# A minibinder against an Avibacterium muconolactone isomerase domain-containing protein

We began with an 81-residue helical minibinder, its first helix lying across strands and a helix of the target, a muconolactone isomerase domain-containing protein from Avibacterium.

Target: MSYFKLTRRLPIFSDVSLVIIDRIAKSEAQAKAYQQTRWRKAGEILTVAPMPERGFAVLIRGELGGFGKTWLYAVTQTEREAQKIAHHTAKAFPFLGVEIMPLNDMRLNSYFLTNETEGDK

Starting binder: NEEEEEEKKLSKEEFLFALNLILQIKENYIVDDDFKKFSKKQKKYIVKFILKQLKKLIKKSDNKESKKLYKYKEEFKKEYL

Predicted complex (target, then binder):
């Protein structure tokens, strides 16, 4: 059984795109319904791909102008992969907070699609 | 220590990693609907912070990617400042 990663790809310049994890779904049907109904900018692509249920999330927290924002930066299959990403992030941007947690951590619930989210449209 | 006078350049992989993080900050702070609700001073602070990070990255990168990123930075500045 797998989860499903919804990923936004945003063209930035030439051959560089920003890739953002938007949401995680527990079923393919839920992911595809969200994919079909989510508003997109011109040129934005929203993709659905399977991902392991066992895995790790890398969360990033920024603090700018008195405002904190936390977002899901990456999901990895192993903790070692997540730790490597966290290390590189802290080295490049020491002002960013980085936290690693397993994908079953309840703090990640806001990144998962729910039945209420599907009912929005 | 002696190589510090010769500014070290990032590998392509390191450059793309850093660029992705800067752009994710932009996406979360400026493109989000919450940005409309920030005060004029808060908006300017966030924009200038991102411009500062882009400038730092340009100085540490190869010619090709630096040129493309410089153009992106100038377009970003015109759009939000």
């Amino acid at each position: 059984m797998s989860y499903f990663k919804l990923t936004r790809r945003l063209p930035i310049f030439s051959d560089v795109s920003l890739v953002i994890i938007d949401r995680i779904a527990k079923s393919e049907a839920q992911a595809k319904a969200y994919q079909q109904t989510r508003w997109r900018k011109a040129g934005e692509i929203l993709t659905v791909a399977p991902m392991p249920e066992r895995g790790f999330a890398v969360l990033i927290r920024g603090e700018l102008g008195g405002f904190g924002k936390t977002w899901l930066y990456a999901v990895t299959q192993t903790e070692r992969e997540a730790q490597k990403i966290a290390h590189h992030t802290a080295k490049a941007f020491p002002f960013l907070g980085v936290e690693i947690m397993p994908l079953n951590d309840m703090r990640l619930n806001s990144y998962f699609l729910t039945n209420e989210t599907e009912g929005d449209k | 220590n002696e190589e510090e006078e010769e500014e070290k350049k990032l590998s392509k992989e390191e450059f793309l990693f850093a660029l992705n993080l800067i752009l994710q900050i932009k996406e979360n702070y400026i493109v989000d609907d919450d940005f409309k609700k920030f005060s004029k001073k808060q908006k300017k602070y966030i924009v200038k912070f991102i411009l500062k990070q882009l400038k730092k990255l340009i100085k540490k990168s190869d010619n090709k990617e630096s040129k493309k990123l410089y153009k992106y930075k100038e377009e970003f500045k015109k759009e939000y400042l």

Every structure and outcome here was predicted by computer, and none was measured.

The binder's first helix covered target Trp71, Tyr73 and Phe93. Its third helix met the loop around target Leu64, and its fourth rested on target Phe13. Each mutant was built from, and compared with, the current lead, initially this design.

## p.Tyr29Arg/p.Gln53Val

Binder Tyr29 packed into the target's Leu64 loop and hydrogen-bonded to its backbone; Gln53 touched target Phe95. With these substitutions applied, predicted binding fell sharply. No reliable pose emerged. Arginine probably suited the greasy loop poorly, especially beside target Lys69, though valine may have contributed.

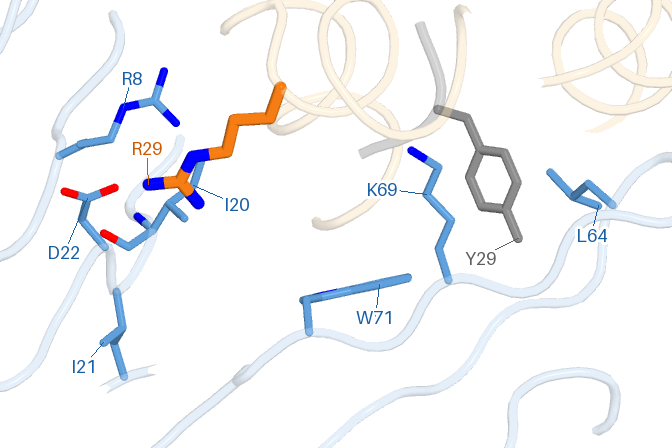
p.Tyr29Arg overlaid on the lead's pose near target Leu64 and Lys69, with the old side chain gray, the new orange and target residues blue. In every panel, a dashed line is a polar contact in that particular model; the text goes by what most predictions agree on, which may be fewer bonds.

## p.Ala18Leu/p.Ile25Trp

Binder Ala18 lay on target Phe93, and Ile25 on target Trp71 and Leu96. The pair appeared to impair predicted binding. Leucine only grazed target Ala92 and Phe93, while tryptophan additionally reached target Leu64 and Phe95. Despite its reach, the ring may have crowded the site.

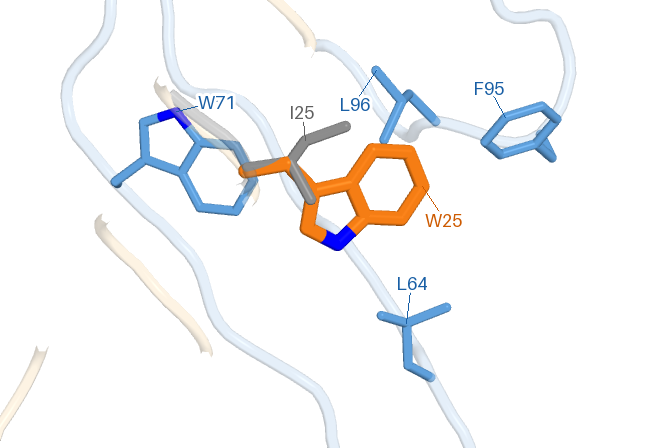
p.Ile25Trp among target Leu64, Trp71, Phe95 and Leu96.

## p.Glu27Met/p.Phe49Met

Binder Glu27 paired with target Arg8 and touched Ile20; Phe49 covered target Leu64 and Phe95. Were these adopted, the model suggested, the target would be held about equally tightly. Met27 lay on target Leu18 and Ile20, and Met49 kept phenylalanine's partners. Hydrophobic packing perhaps offset the lost salt bridge.

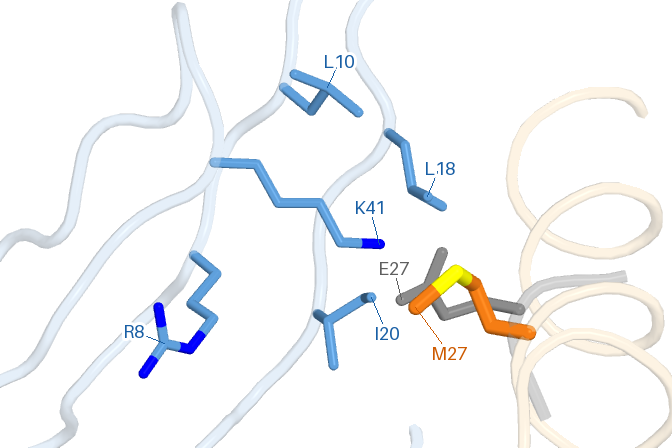
p.Glu27Met near target Arg8, Leu18 and Ile20.

## p.Leu23Trp/p.Gln53Thr

Binder Leu23 sat on target Ile12 and Leu18, and Gln53 on target Phe95. We changed both, and the computed outcome was a steep decline. Tryptophan spread onto target Leu10 and Ile20, while threonine touched target Phe93 instead of Phe95. The contacts did not explain such a loss, though both Gln53 replacements were beta-branched, a shape helices disfavor.

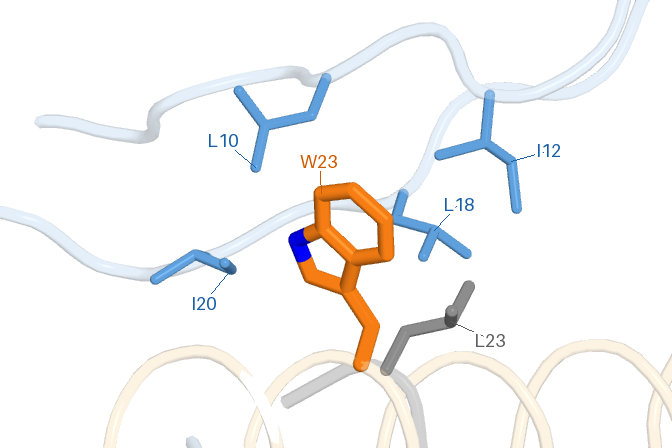
p.Leu23Trp against target Leu10, Ile12, Leu18 and Ile20.

## p.Phe17Ser/p.Tyr72Phe

Binder Phe17 touched target Tyr73, His88 and Thr89; Tyr72 touched target Ile12 and Phe13. As far as predicted binding went, the pair was roughly neutral. Serine merely brushed target Tyr73 and His88, and Phe72 kept tyrosine's partners. Neither the first ring nor the second's hydroxyl seemed essential.

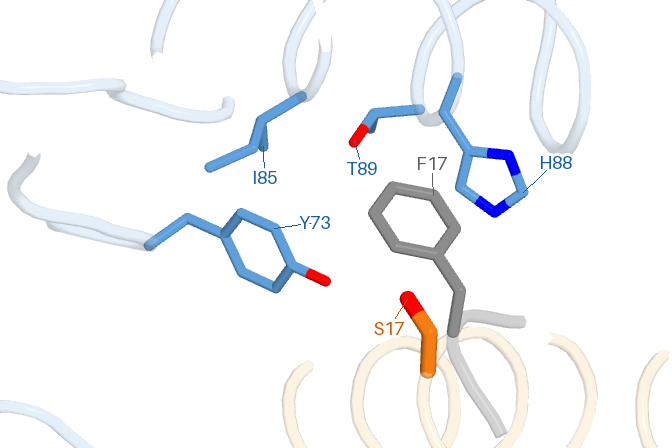
p.Phe17Ser near target Tyr73, His88 and Thr89.

## p.Ile25Phe/p.Phe49Ile

Binder Ile25 met target Trp71 and Leu96, while Phe49 met target Leu64 and Phe95. With these substitutions, the binder was expected to bind less tightly. Phe25 gained target Leu64 and Phe95 but left Trp71; Ile49 kept the old contacts. Aromatic bulk at 25 was again a suspect, though never tested alone.

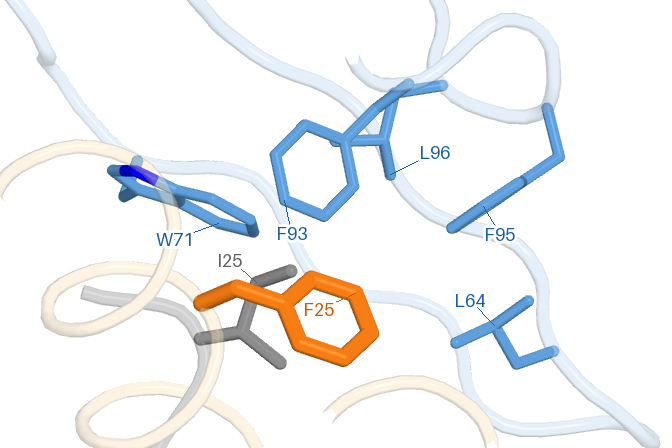
p.Ile25Phe among target Leu64, Trp71, Phe95 and Leu96.

## p.Leu19Glu/p.Asp32Gly

Binder Leu19 leaned on target Phe13, and Asp32 formed a salt bridge with target Lys69. Once both were replaced, predicted binding went far down. Neither newcomer held a steady contact, and binder Lys68 and Leu69 also left target Phe13. Charge probably disturbed that hydrophobic cluster, while glycine removed an ion pair.

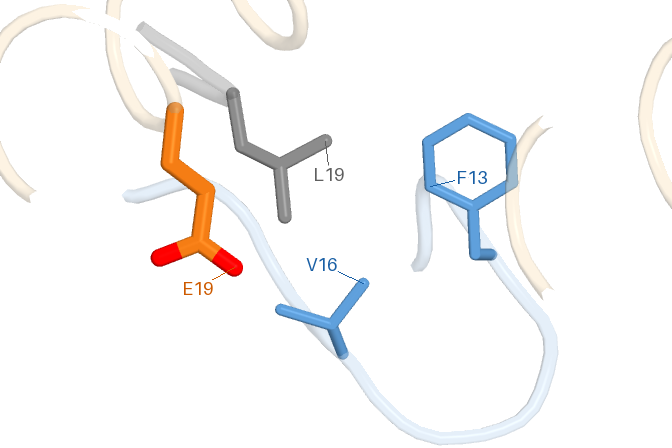
p.Leu19Glu near target Phe13 and Val16.

## p.Leu23Met/p.Lys68Tyr

Binder Leu23 covered target Ile12 and Leu18; Lys68 touched target Phe13 and Ser14 and paired with Asp15. The substitutions appeared to have little effect on modelled binding. Methionine kept leucine's partners, and tyrosine kept the packing without the salt bridge, which therefore looked dispensable.

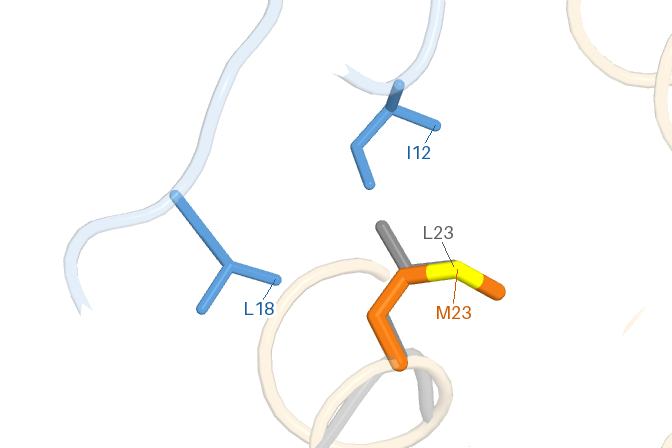
p.Leu23Met against target Ile12 and Leu18.

## p.Leu21Ser/p.Leu23Pro

Binder Leu21 nestled among target Tyr73, Thr89 and Phe93, and Leu23 lay on target Ile12 and Leu18. Were this mutant adopted, the predicted hold would be far weaker. The model could not place it confidently. Serine likely left a hydrophobic gap, and proline, lacking a backbone amide hydrogen, probably disrupted the helix.

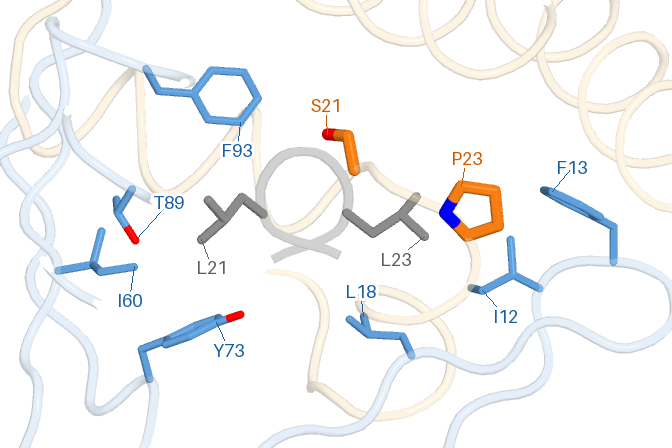
p.Leu21Ser/p.Leu23Pro overlaid on the lead's pose near target Ile12, Leu18, Tyr73 and Phe93.

## p.Leu21Asn/p.Gln24Lys

Binder Leu21 occupied that same aromatic patch; Gln24 packed on target Trp71 and Tyr73 and hydrogen-bonded to Trp71 and the Val19 backbone. We exchanged both, and the predicted outcome was a large decline. Again the pose was uncertain. Burying a polar amide or a charge was plausibly too costly.

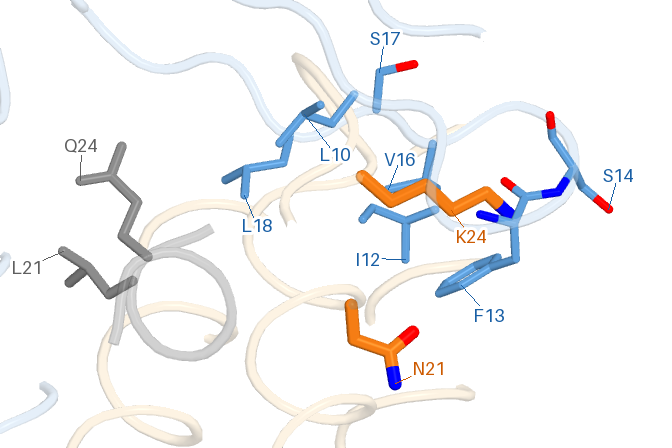
p.Leu21Asn/p.Gln24Lys overlaid on the lead's pose near target Ile12, Phe13 and Leu18.

## p.Glu27Pro/p.Phe38Val

Binder Glu27 engaged target Arg8 and Ile20, and Phe38 rested on target Phe67. For computed binding, the pair was severely detrimental. No dependable pose remained. Since methionine had been tolerated at 27, helix distortion or lost aromatic packing seemed likelier causes than the missing charge.

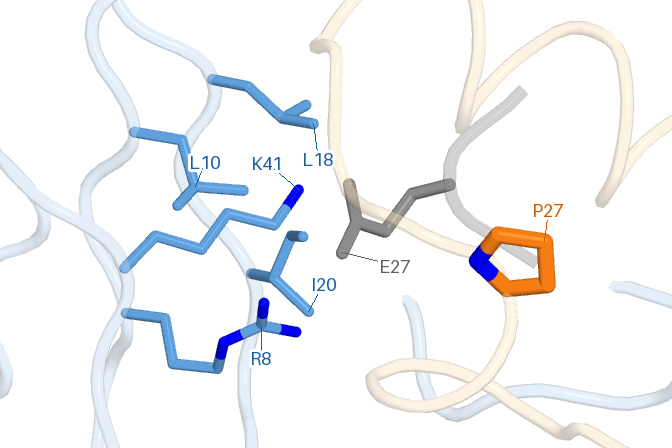
p.Glu27Pro overlaid on the lead's pose near target Arg8 and Ile20.

## p.Ala18Gln/p.Lys68Gln

Binder Ala18 touched target Phe93, while Lys68 met target Phe13, Ser14 and Asp15. With these substitutions, the binder was expected to bind more tightly, and this mutant became the current lead. Gln18 packed on target Ala92 and Phe93; Gln68 stayed on target Phe13 and hydrogen-bonded to Ser14. Glutamine's packable stem and polar tip may have suited both sites, but the credit could not be divided.

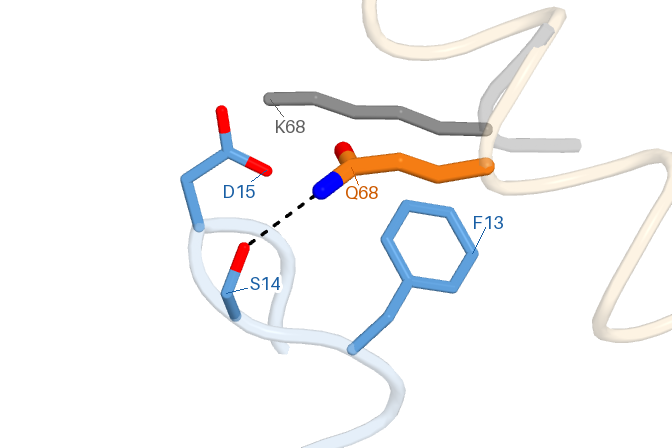
p.Lys68Gln beside target Phe13, Ser14 and Asp15.

## p.Glu14Lys/p.Gln68Asn

Binder Glu14 just brushed target His88, and Gln68 engaged target Phe13 and Ser14. With both replaced, predicted binding stayed about flat. Lysine found no steady partner, and asparagine kept only target Phe13, suggesting that the Ser14 hydrogen bond mattered little.

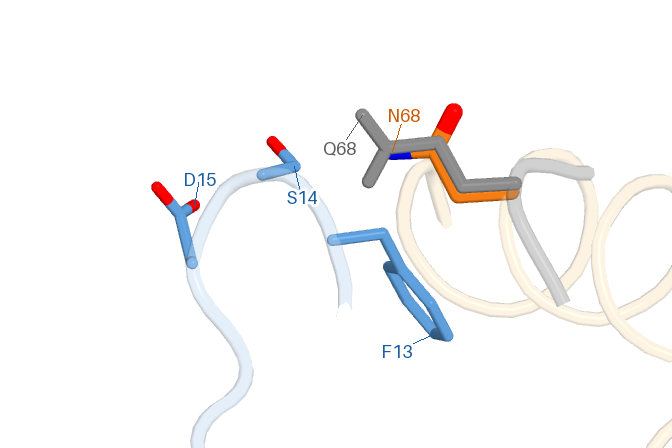
p.Gln68Asn beside target Phe13, Ser14 and Asp15.

## p.Gln18Ala/p.Gln24Asn

Binder Gln18 lay on target Ala92 and Phe93; Gln24 bonded to target Val19 and Trp71 and packed against Tyr73. The pair appeared to impair modelled binding greatly. No convincing pose was found. Alanine had served in the starting design, so shortening position 24 perhaps mattered in this particular setting.

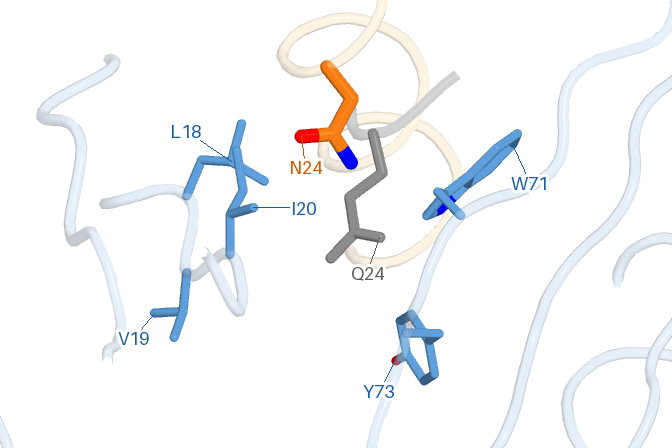
p.Gln24Asn overlaid on the lead's pose near target Val19, Trp71 and Tyr73.

## p.Leu21Ile/p.Asn28Phe

Binder Leu21 touched target Tyr73, Thr89 and Phe93, and Asn28 touched target Trp71. Were these adopted, the target was predicted to be held more tightly, so the mutant became the current lead. Isoleucine kept target Tyr73 and Phe93, while phenylalanine spanned target Ile20 and Trp71. Covering that hydrophobic strand surface plausibly helped, though neither substitution was isolated.

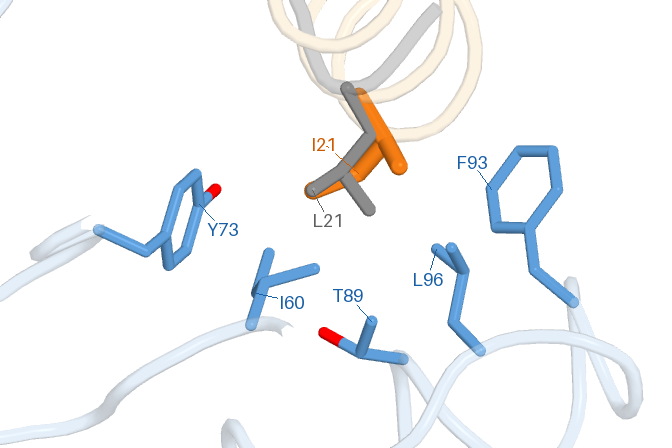
p.Leu21Ile near target Tyr73, Thr89 and Phe93.

## p.Gln18Tyr/p.Leu19Tyr

Binder Gln18 packed on target Ala92 and Phe93, while Leu19 now only skimmed target Phe13 and Val16. We changed both, and the computed outcome was a decline. The tyrosines packed on those same partners, but binder Ile25 lost target Leu96 and binder Ile46 lost target Leu64. The rings may have nudged the binder out of place.

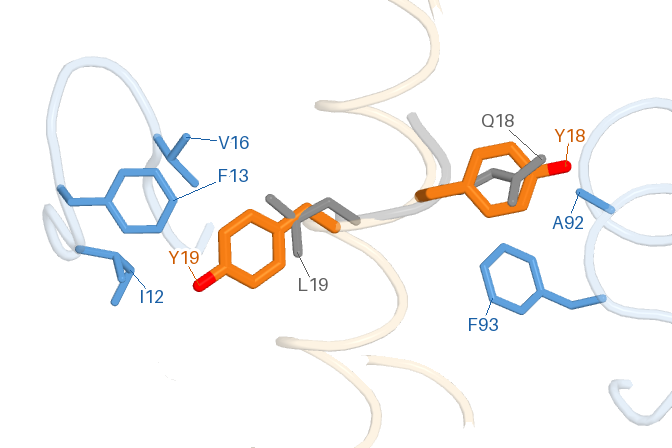
p.Gln18Tyr/p.Leu19Tyr near target Phe13, Val16, Ala92 and Phe93.

## p.Lys12Arg/p.Asp62Gln

In this lead, binder Lys12 paired with target Asp15, and Asp62 had no lasting contact. As far as predicted binding went, the substitutions were essentially neutral. Arginine preserved the salt bridge and glutamine stayed unengaged, so presumably little changed chemically at the interface.

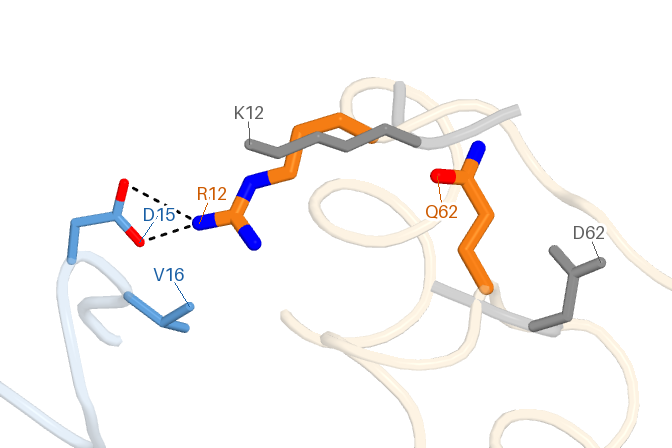
p.Lys12Arg/p.Asp62Gln, with target Asp15 and Val16.

## p.Glu14Thr/p.Gln24Ser

Binder Glu14 now hydrogen-bonded to target His88; Gln24 packed on target Leu18, Trp71 and Tyr73 and bonded to Trp71. With these substitutions, the binder was expected to bind about as tightly. Threonine lost target His88, but serine retained the Trp71 bond, which perhaps sufficed.

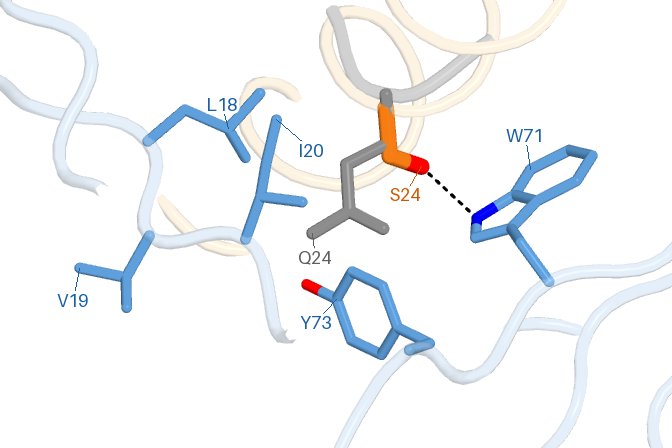
p.Gln24Ser near target Leu18, Trp71 and Tyr73.

## p.Gln24Asn/p.Glu75Lys

Binder Gln24 held those same contacts, and Glu75 had no steady partner. With both replaced, predicted binding stayed roughly level. Asparagine bonded to target Trp71 and touched Ile20; lysine remained unengaged. The same asparagine had earlier accompanied a large predicted loss, so retaining Gln18, or gaining Ile21 and Phe28, may have made it tolerable.

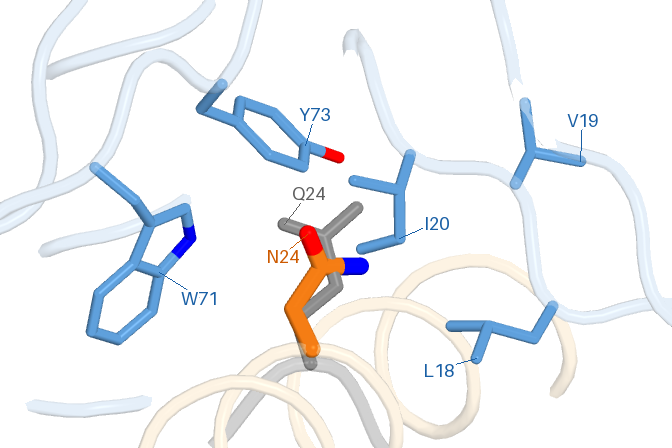
p.Gln24Asn near target Ile20, Trp71 and Tyr73.

## What this target wanted

The best design carried p.Ala18Gln/p.Leu21Ile/p.Asn28Phe/p.Lys68Gln. Its modelled interface was confident, and its predicted binding far exceeded the start's.

Final binder: NEEEEEEKKLSKEEFLFQLNIILQIKEFYIVDDDFKKFSKKQKKYIVKFILKQLKKLIKKSDNKESKQLYKYKEEFKKEYL

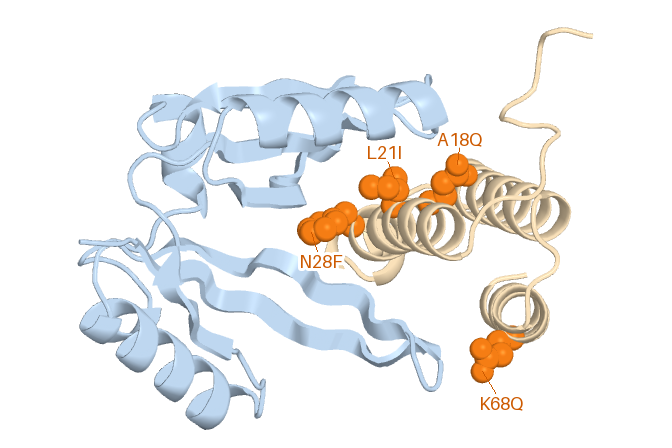
The final complex, target pale blue and binder pale orange, with side chains differing from the start as orange spheres.

The predictions favored an unbroken first helix with aliphatic side chains at 21, 23 and 25, against target Tyr73 and Phe93, Ile12 and Leu18, and Trp71 and Leu96, respectively. They favored glutamine at 18, phenylalanine at 28, and a neutral hydrogen-bonding residue at 24 facing target Trp71. Binder Tyr29, Asp32, Phe38 and Gln53 looked worth keeping, along with a hydrophobic residue at 49 and packing on target Phe13 from 68, 69 and 72. Positions 14 and 17 and the salt bridges from 27 and 68 seemed more forgiving.

Because substitutions came in pairs, the warnings remained inferences. The predictions disfavored prolines in the first helix, polar residues at 21, charge at 19, 24 or 29, beta-branching at 53, and large rings at 18, 19, 23 or 25, even when those rings touched more of the target.